The binder, a nanobody, covers a mostly helical surface of kinesin light chain from Pleosporales, where glutamates and a few basic residues mingle with leucines and methionines.

Target sequence: MANLASTYRNQGRLKESEELEVQVMETSKRVLTNEHPDTLTSMANLAFTLQSQARHEEALALMERCFQLRELVLGKQHPNTQSSLNTLSDWRAECE

Starting binder: EVQLVESGGGLVQAGGSLRLSCVASGIPFGTNTLAWYRQPPGNERDWVATISRRSISYADSVKGRFTVSRDNAKNTLYLQMNSLEPEDTATYYCWDVSELIWGQGTLVTVSS

Numbering runs sequentially along each chain and follows no antibody scheme. All structures and outcomes here are computed rather than measured, so real binding may differ. Each round makes substitutions in the incumbent, the best binder so far.

## Round 1: S52I and E99Y

Problem: Do S52I and E99Y strengthen or weaken the complex?

Solution: They are predicted to weaken it. In CDR2, S52 hydrogen-bonds to target E57, while E99 in CDR3 only grazes target R65. The variant has no reliable placement on the target. Isoleucine lacks serine's hydroxyl, which may matter, but either substitution could be responsible.

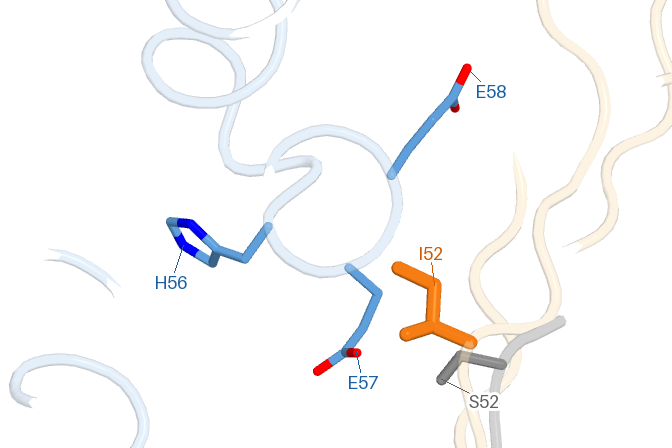
S52I overlaid on the incumbent's pose, with the old side chain gray, the new one orange and target H56, E57 and E58 blue. Each close-up shows one of several predicted models, with close polar atoms joined by dashes; the text counts only contacts that most of the models share.

## Round 2: T33V

Problem: Does T33V improve complementarity at the interface?

Solution: No, predicted binding is about the same, and T33 stays. This CDR1 threonine rests against target A61. The similarly sized valine also reaches target E58, but packing gains elsewhere accompany a lost salt bridge between binder D46 and target K15.

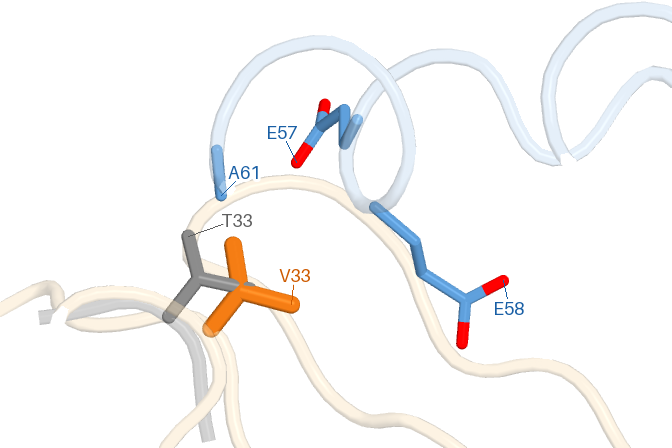
T33V beside target E57, E58 and A61.

## Round 3: G30S

Problem: Is the G30S version a better binder than the incumbent?

Solution: No, it is predicted to be poorer. G30 in CDR1 makes no lasting target contact, so contacts do not explain why the variant's placement becomes uncertain. Perhaps the loop needs glycine's backbone freedom.

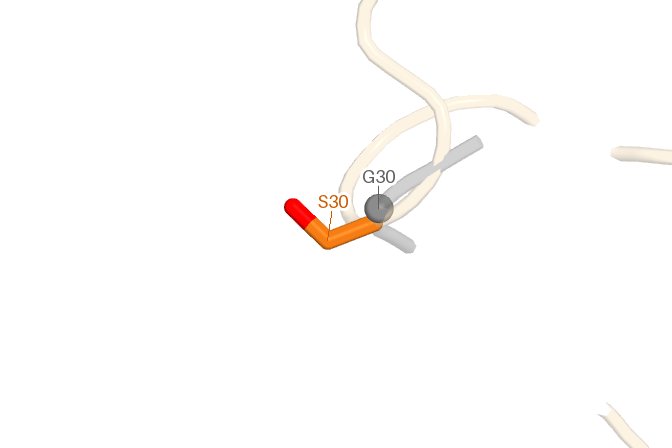
G30S, with no target residue near enough to draw.

## Round 4: R54S and V97I

Problem: How would R54S with V97I change engagement with the target?

Solution: The pair weakens modelled engagement. R54 in CDR2 forms a salt bridge with target E57, and V97 in CDR3 nestles against target E58, A61 and L62. The variant docks unconvincingly. Losing the charge is a plausible cause, though the two effects cannot be separated.

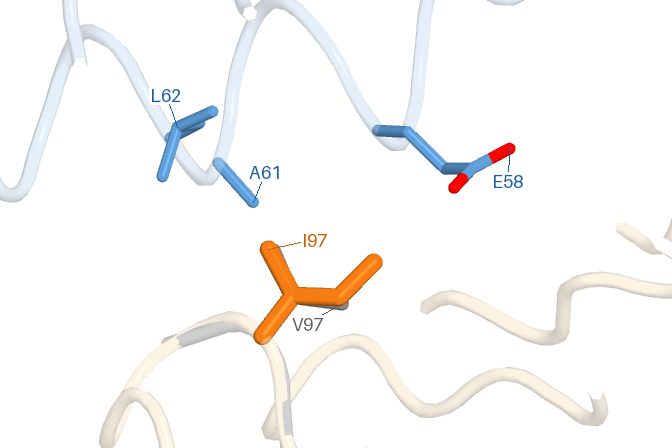
V97I beside target E58, A61 and L62.

## Round 5: T33M and S52T

Problem: Does binding get worse or better with T33M and S52T?

Solution: Worse, the prediction suggests. The incumbent's T33 touches target A61 and its S52 hydrogen-bonds to target E57, whereas the variant finds no clear fit. Both replacements are larger, so either might crowd this patch.

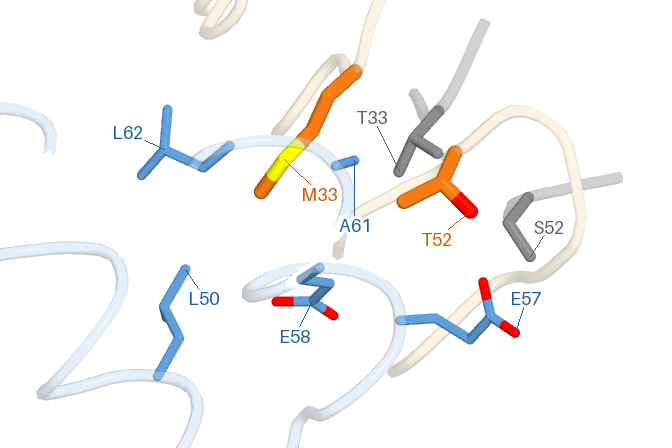
T33M and S52T with target L50, E57, E58, A61 and L62.

## Round 6: V97K

Problem: Is the V97K variant a stronger binder than the incumbent?

Solution: No, it is expected to be weaker, and the starting design remains the incumbent. Valine lies against target E58, A61 and L62; with lysine, no dependable arrangement emerges. Despite the nearby glutamate, a long, charged side chain probably suits this partly nonpolar spot poorly.

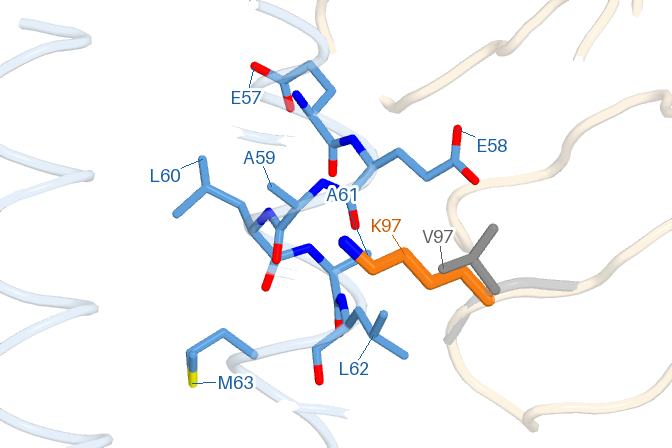
V97K overlaid on the incumbent's pose, along target E57 to M63.

## Round 7: L100W

Problem: Does L100W strengthen or weaken the complex?

Solution: It greatly strengthens the predicted complex and is carried forward. L100 in CDR3 contacts target M43 and R65, and its backbone hydrogen-bonds to target K29. Tryptophan keeps that bond and spreads across target M25, K29, N34, T39, M43 and L69. Its broad ring appears to fill a hollow that leucine only partly occupies. Binder W95 and W102 also gain contact with target L62 and V22, respectively.

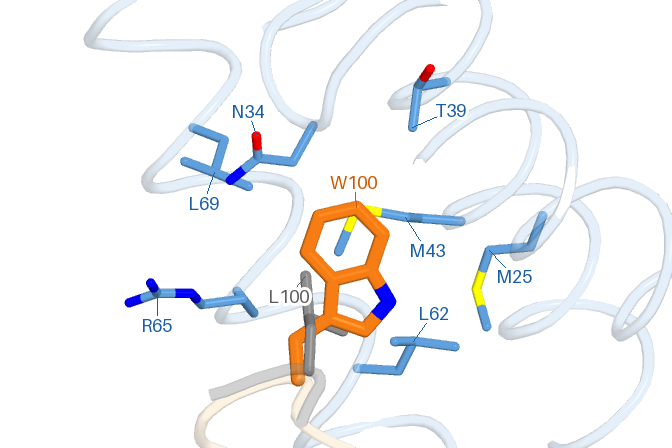
L100W among target M25, N34, T39, M43, R65 and L69.

## Round 8: T33Y and W100V

Problem: Do T33Y and W100V improve complementarity?

Solution: No, computed binding worsens sharply. T33 now lies against target E58 and A61, and W100 spans the hollow around target M25 and M43. The variant cannot be placed with confidence. Valine probably underfills the hollow, while tyrosine may add crowding.

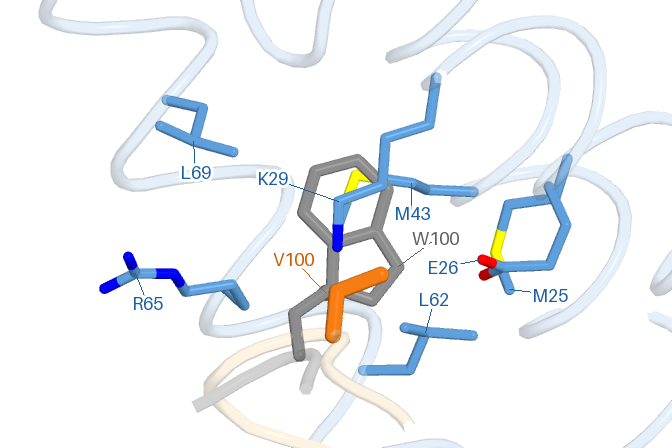
W100V overlaid on the incumbent's pose, near target M25, K29, M43 and L69.

## Round 9: S98N

Problem: Does S98N make a better binder than the incumbent?

Solution: No, it is predicted to make a poorer one, so S98 stays. Both serine and asparagine at this CDR3 position only brush target A61 and R65. Binder S52 gains a hydrogen bond to target E57, while binder T33 loses contact with target A61. These shifts do not clearly explain the decline.

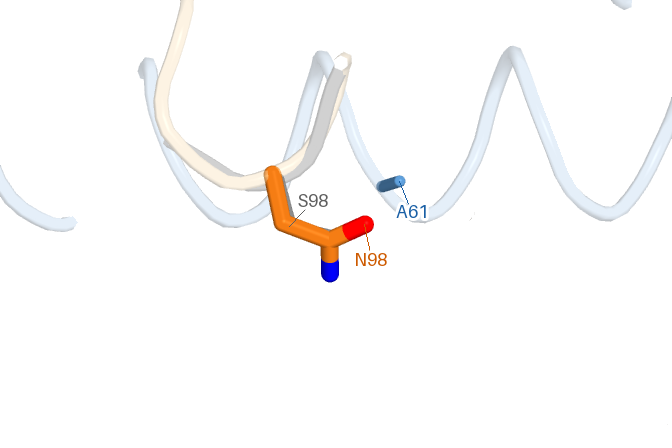
S98N beside target A61.

## Round 10: T33V and V97I

Problem: How would T33V with V97I change engagement?

Solution: The pair strengthens modelled engagement, and both join the incumbent. Position 33 still meets target E58 and A61, and position 97 meets these and L62. Binder S52 gains a hydrogen bond to target E57 as binder Y37 loses one to target E58. Greater nonpolar surface may make the packing snugger, but neither substitution can take the credit alone.

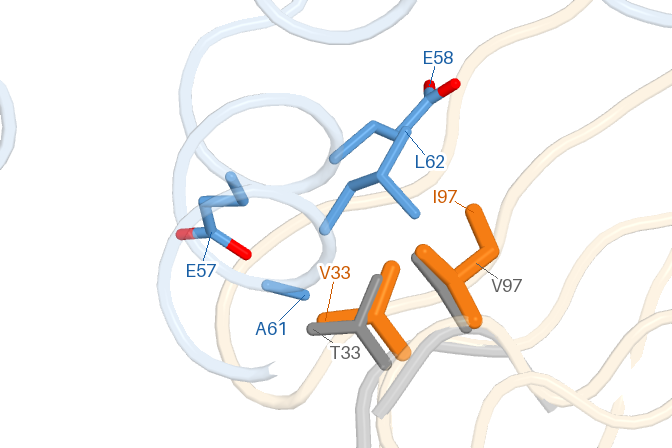
T33V and V97I against target E57, E58, A61 and L62.

## Round 11: S52Y and S57K

Problem: Does binding get worse or better with S52Y and S57K?

Solution: Much worse, by prediction. In CDR2, S52 hydrogen-bonds to target E57, and S57 skims target E58. The variant has no convincing binding mode. Tyrosine may be too bulky, consistent with rounds 1 and 5, although position 52 changes alongside another in each case.

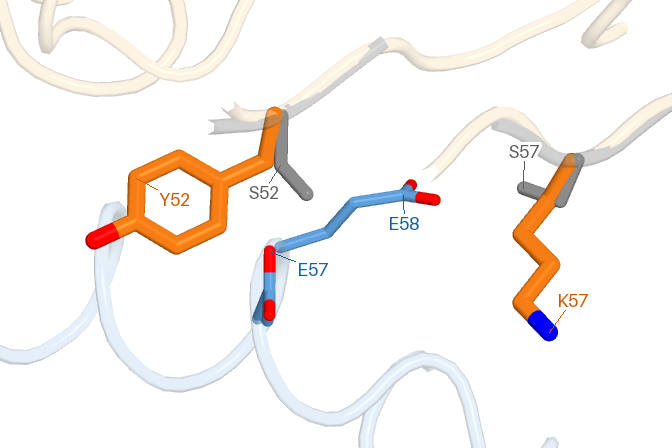
S52Y and S57K overlaid on the incumbent's pose, near target E57 and E58.

## Round 12: I97K

Problem: Is the I97K variant a stronger binder than the incumbent?

Solution: No, it is expected to be far weaker. Isoleucine's packing against target E58, A61 and L62 gives way to an uncertain placement. As in round 6, the likely cost is burying a charge where a hydrocarbon fits.

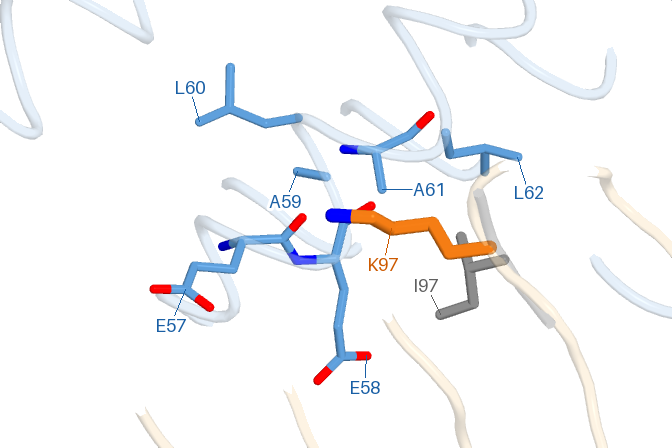
I97K overlaid on the incumbent's pose, along target E57 to L62.

## Round 13: R53K

Problem: Does R53K strengthen or weaken the complex?

Solution: It is predicted to do neither, and R53 stays. Either residue at this CDR2 position carries a positive charge and scarcely reaches target E57. Binder S55 gains a hydrogen bond to that glutamate without evident benefit.

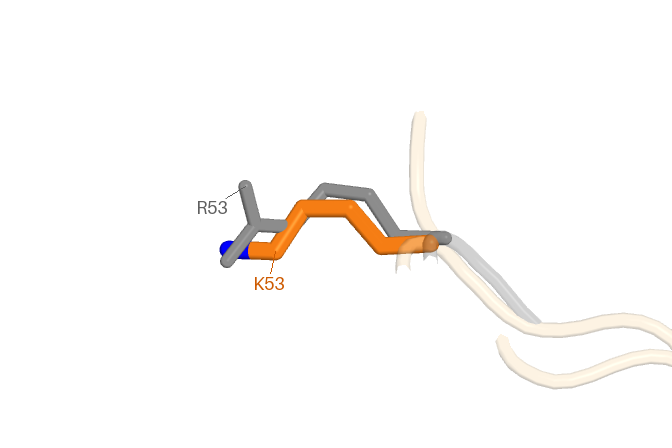
R53K, with no target residue close enough to show.

## Round 14: W95Y

Problem: Does W95Y improve complementarity?

Solution: No, computed binding worsens greatly. W95 in CDR3 presses against target M25, L46 and L62, whereas tyrosine only grazes M25 and L62. The salt bridge from binder R54 to target E57 also disappears. The smaller, more polar ring seems unable to cover this hydrophobic patch.

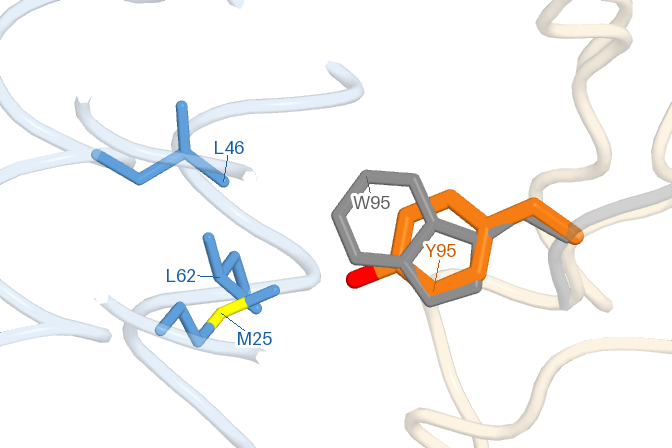
W95Y facing target M25, L46 and L62.

## Round 15: T31S and W100L

Problem: Do T31S and W100L make a better binder than the incumbent?

Solution: No, the prediction is a far poorer one, with no settled position on the target. T31 in CDR1 has no stable contact, while W100 fills the hollow lined by target M25, M43 and L69. Reversing round 7 is the likelier cause, though T31S may contribute.

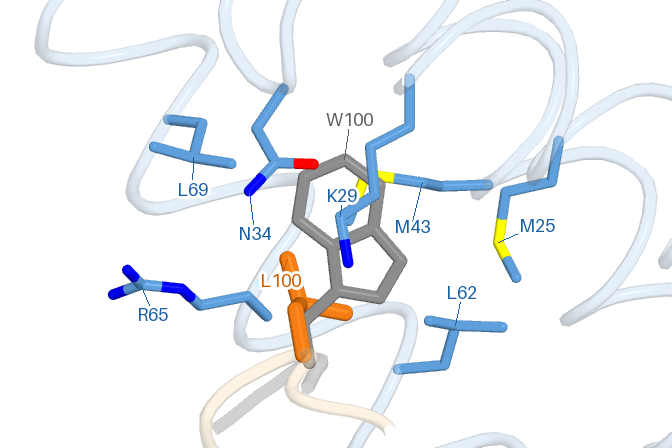
W100L among target M25, K29, M43, R65 and L69.

## Round 16: S98N

Problem: How would S98N change the present incumbent's engagement?

Solution: It strengthens modelled engagement and is kept. Both serine and asparagine hydrogen-bond through the backbone to target R65. Target E57 gains a hydrogen bond from binder S55 and loses its salt bridge with binder R54, a trade that does not clearly explain the gain. The contrast with round 9 suggests that the effect depends on the background, which now includes V33 and I97.

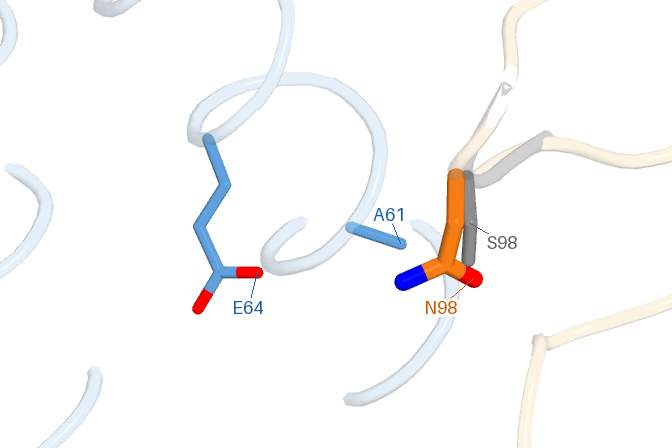
S98N near target A61 and E64.

## Round 17: N98M and W100Y

Problem: Does binding get worse or better with N98M and W100Y?

Solution: Far worse, the prediction indicates. N98 makes a backbone hydrogen bond to target R65 and W100 occupies the hollow around target M43, but the variant cannot be reliably positioned. Tyrosine may be too small to replace tryptophan, and methionine may disturb the loop.

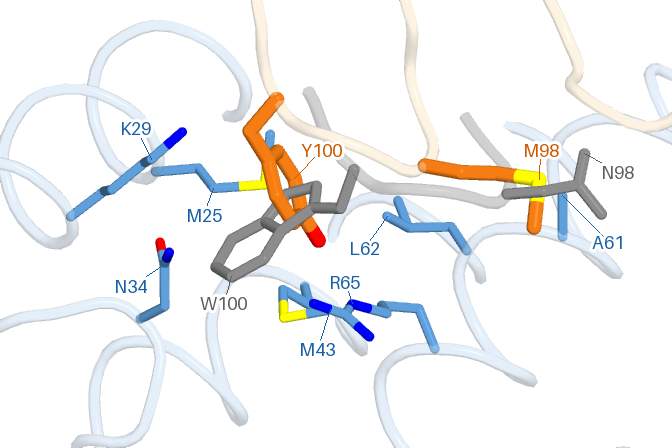
N98M and W100Y with target M25, K29, M43, A61 and R65.

## Round 18: N98V

Problem: Is the N98V variant a stronger binder than the incumbent?

Solution: No, it is expected to be much weaker, so N98 stays. Its hydrogen bond to target R65 uses the backbone, yet changing the side chain leaves the docking uncertain. Valine branches close to the backbone and may disfavor the loop shape that serine and asparagine allow.

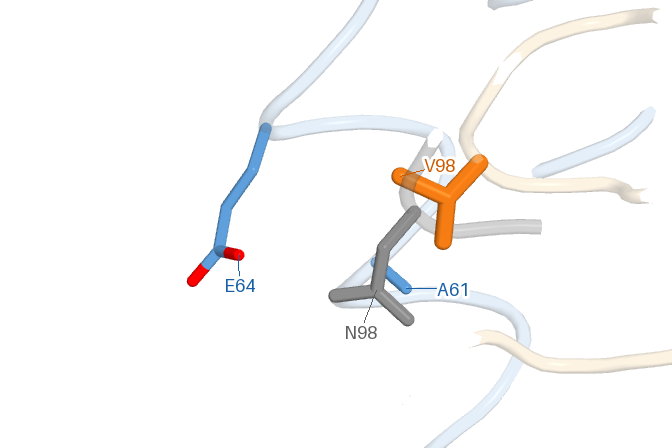
N98V near target A61 and E64.

## What this target wants

The best design overall comes from round 16 and carries T33V, V97I, S98N and L100W. Its predicted binding is far better than the starting binder's, with moderate confidence in the interface.

Final binder: EVQLVESGGGLVQAGGSLRLSCVASGIPFGTNVLAWYRQPPGNERDWVATISRRSISYADSVKGRFTVSRDNAKNTLYLQMNSLEPEDTATYYCWDINEWIWGQGTLVTVSS

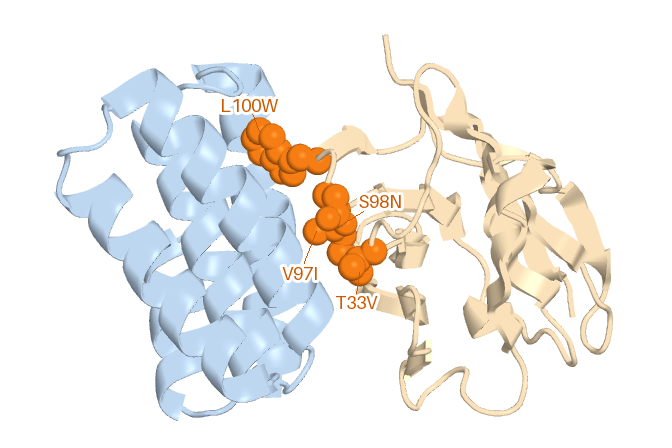
The final complex, with the target pale blue, the binder pale orange and side chains that differ from the start as orange spheres.

The predictions favor a hydrophobic core built from CDR3: tryptophan at 100 in the hollow around target M25, M43 and L69, tryptophan at 95 over target M25, L46 and L62, and a branched nonpolar residue at 97 against target A61 and L62, best as isoleucine paired with binder V33.

Polar contacts surround this core. Binder S52 and S55 hydrogen-bond to target E57, and binder N98 and E99 engage target R65. Binder Y37, T50 and W102 add hydrogen bonds whose importance is untested. Glycine is favored at 30, and asparagine at 98 only once V33 and I97 are present.

The predictions argue against smaller residues at 95 or 100, lysine at 97 despite the target's many glutamates, valine at 98 and, less certainly, added bulk at 52.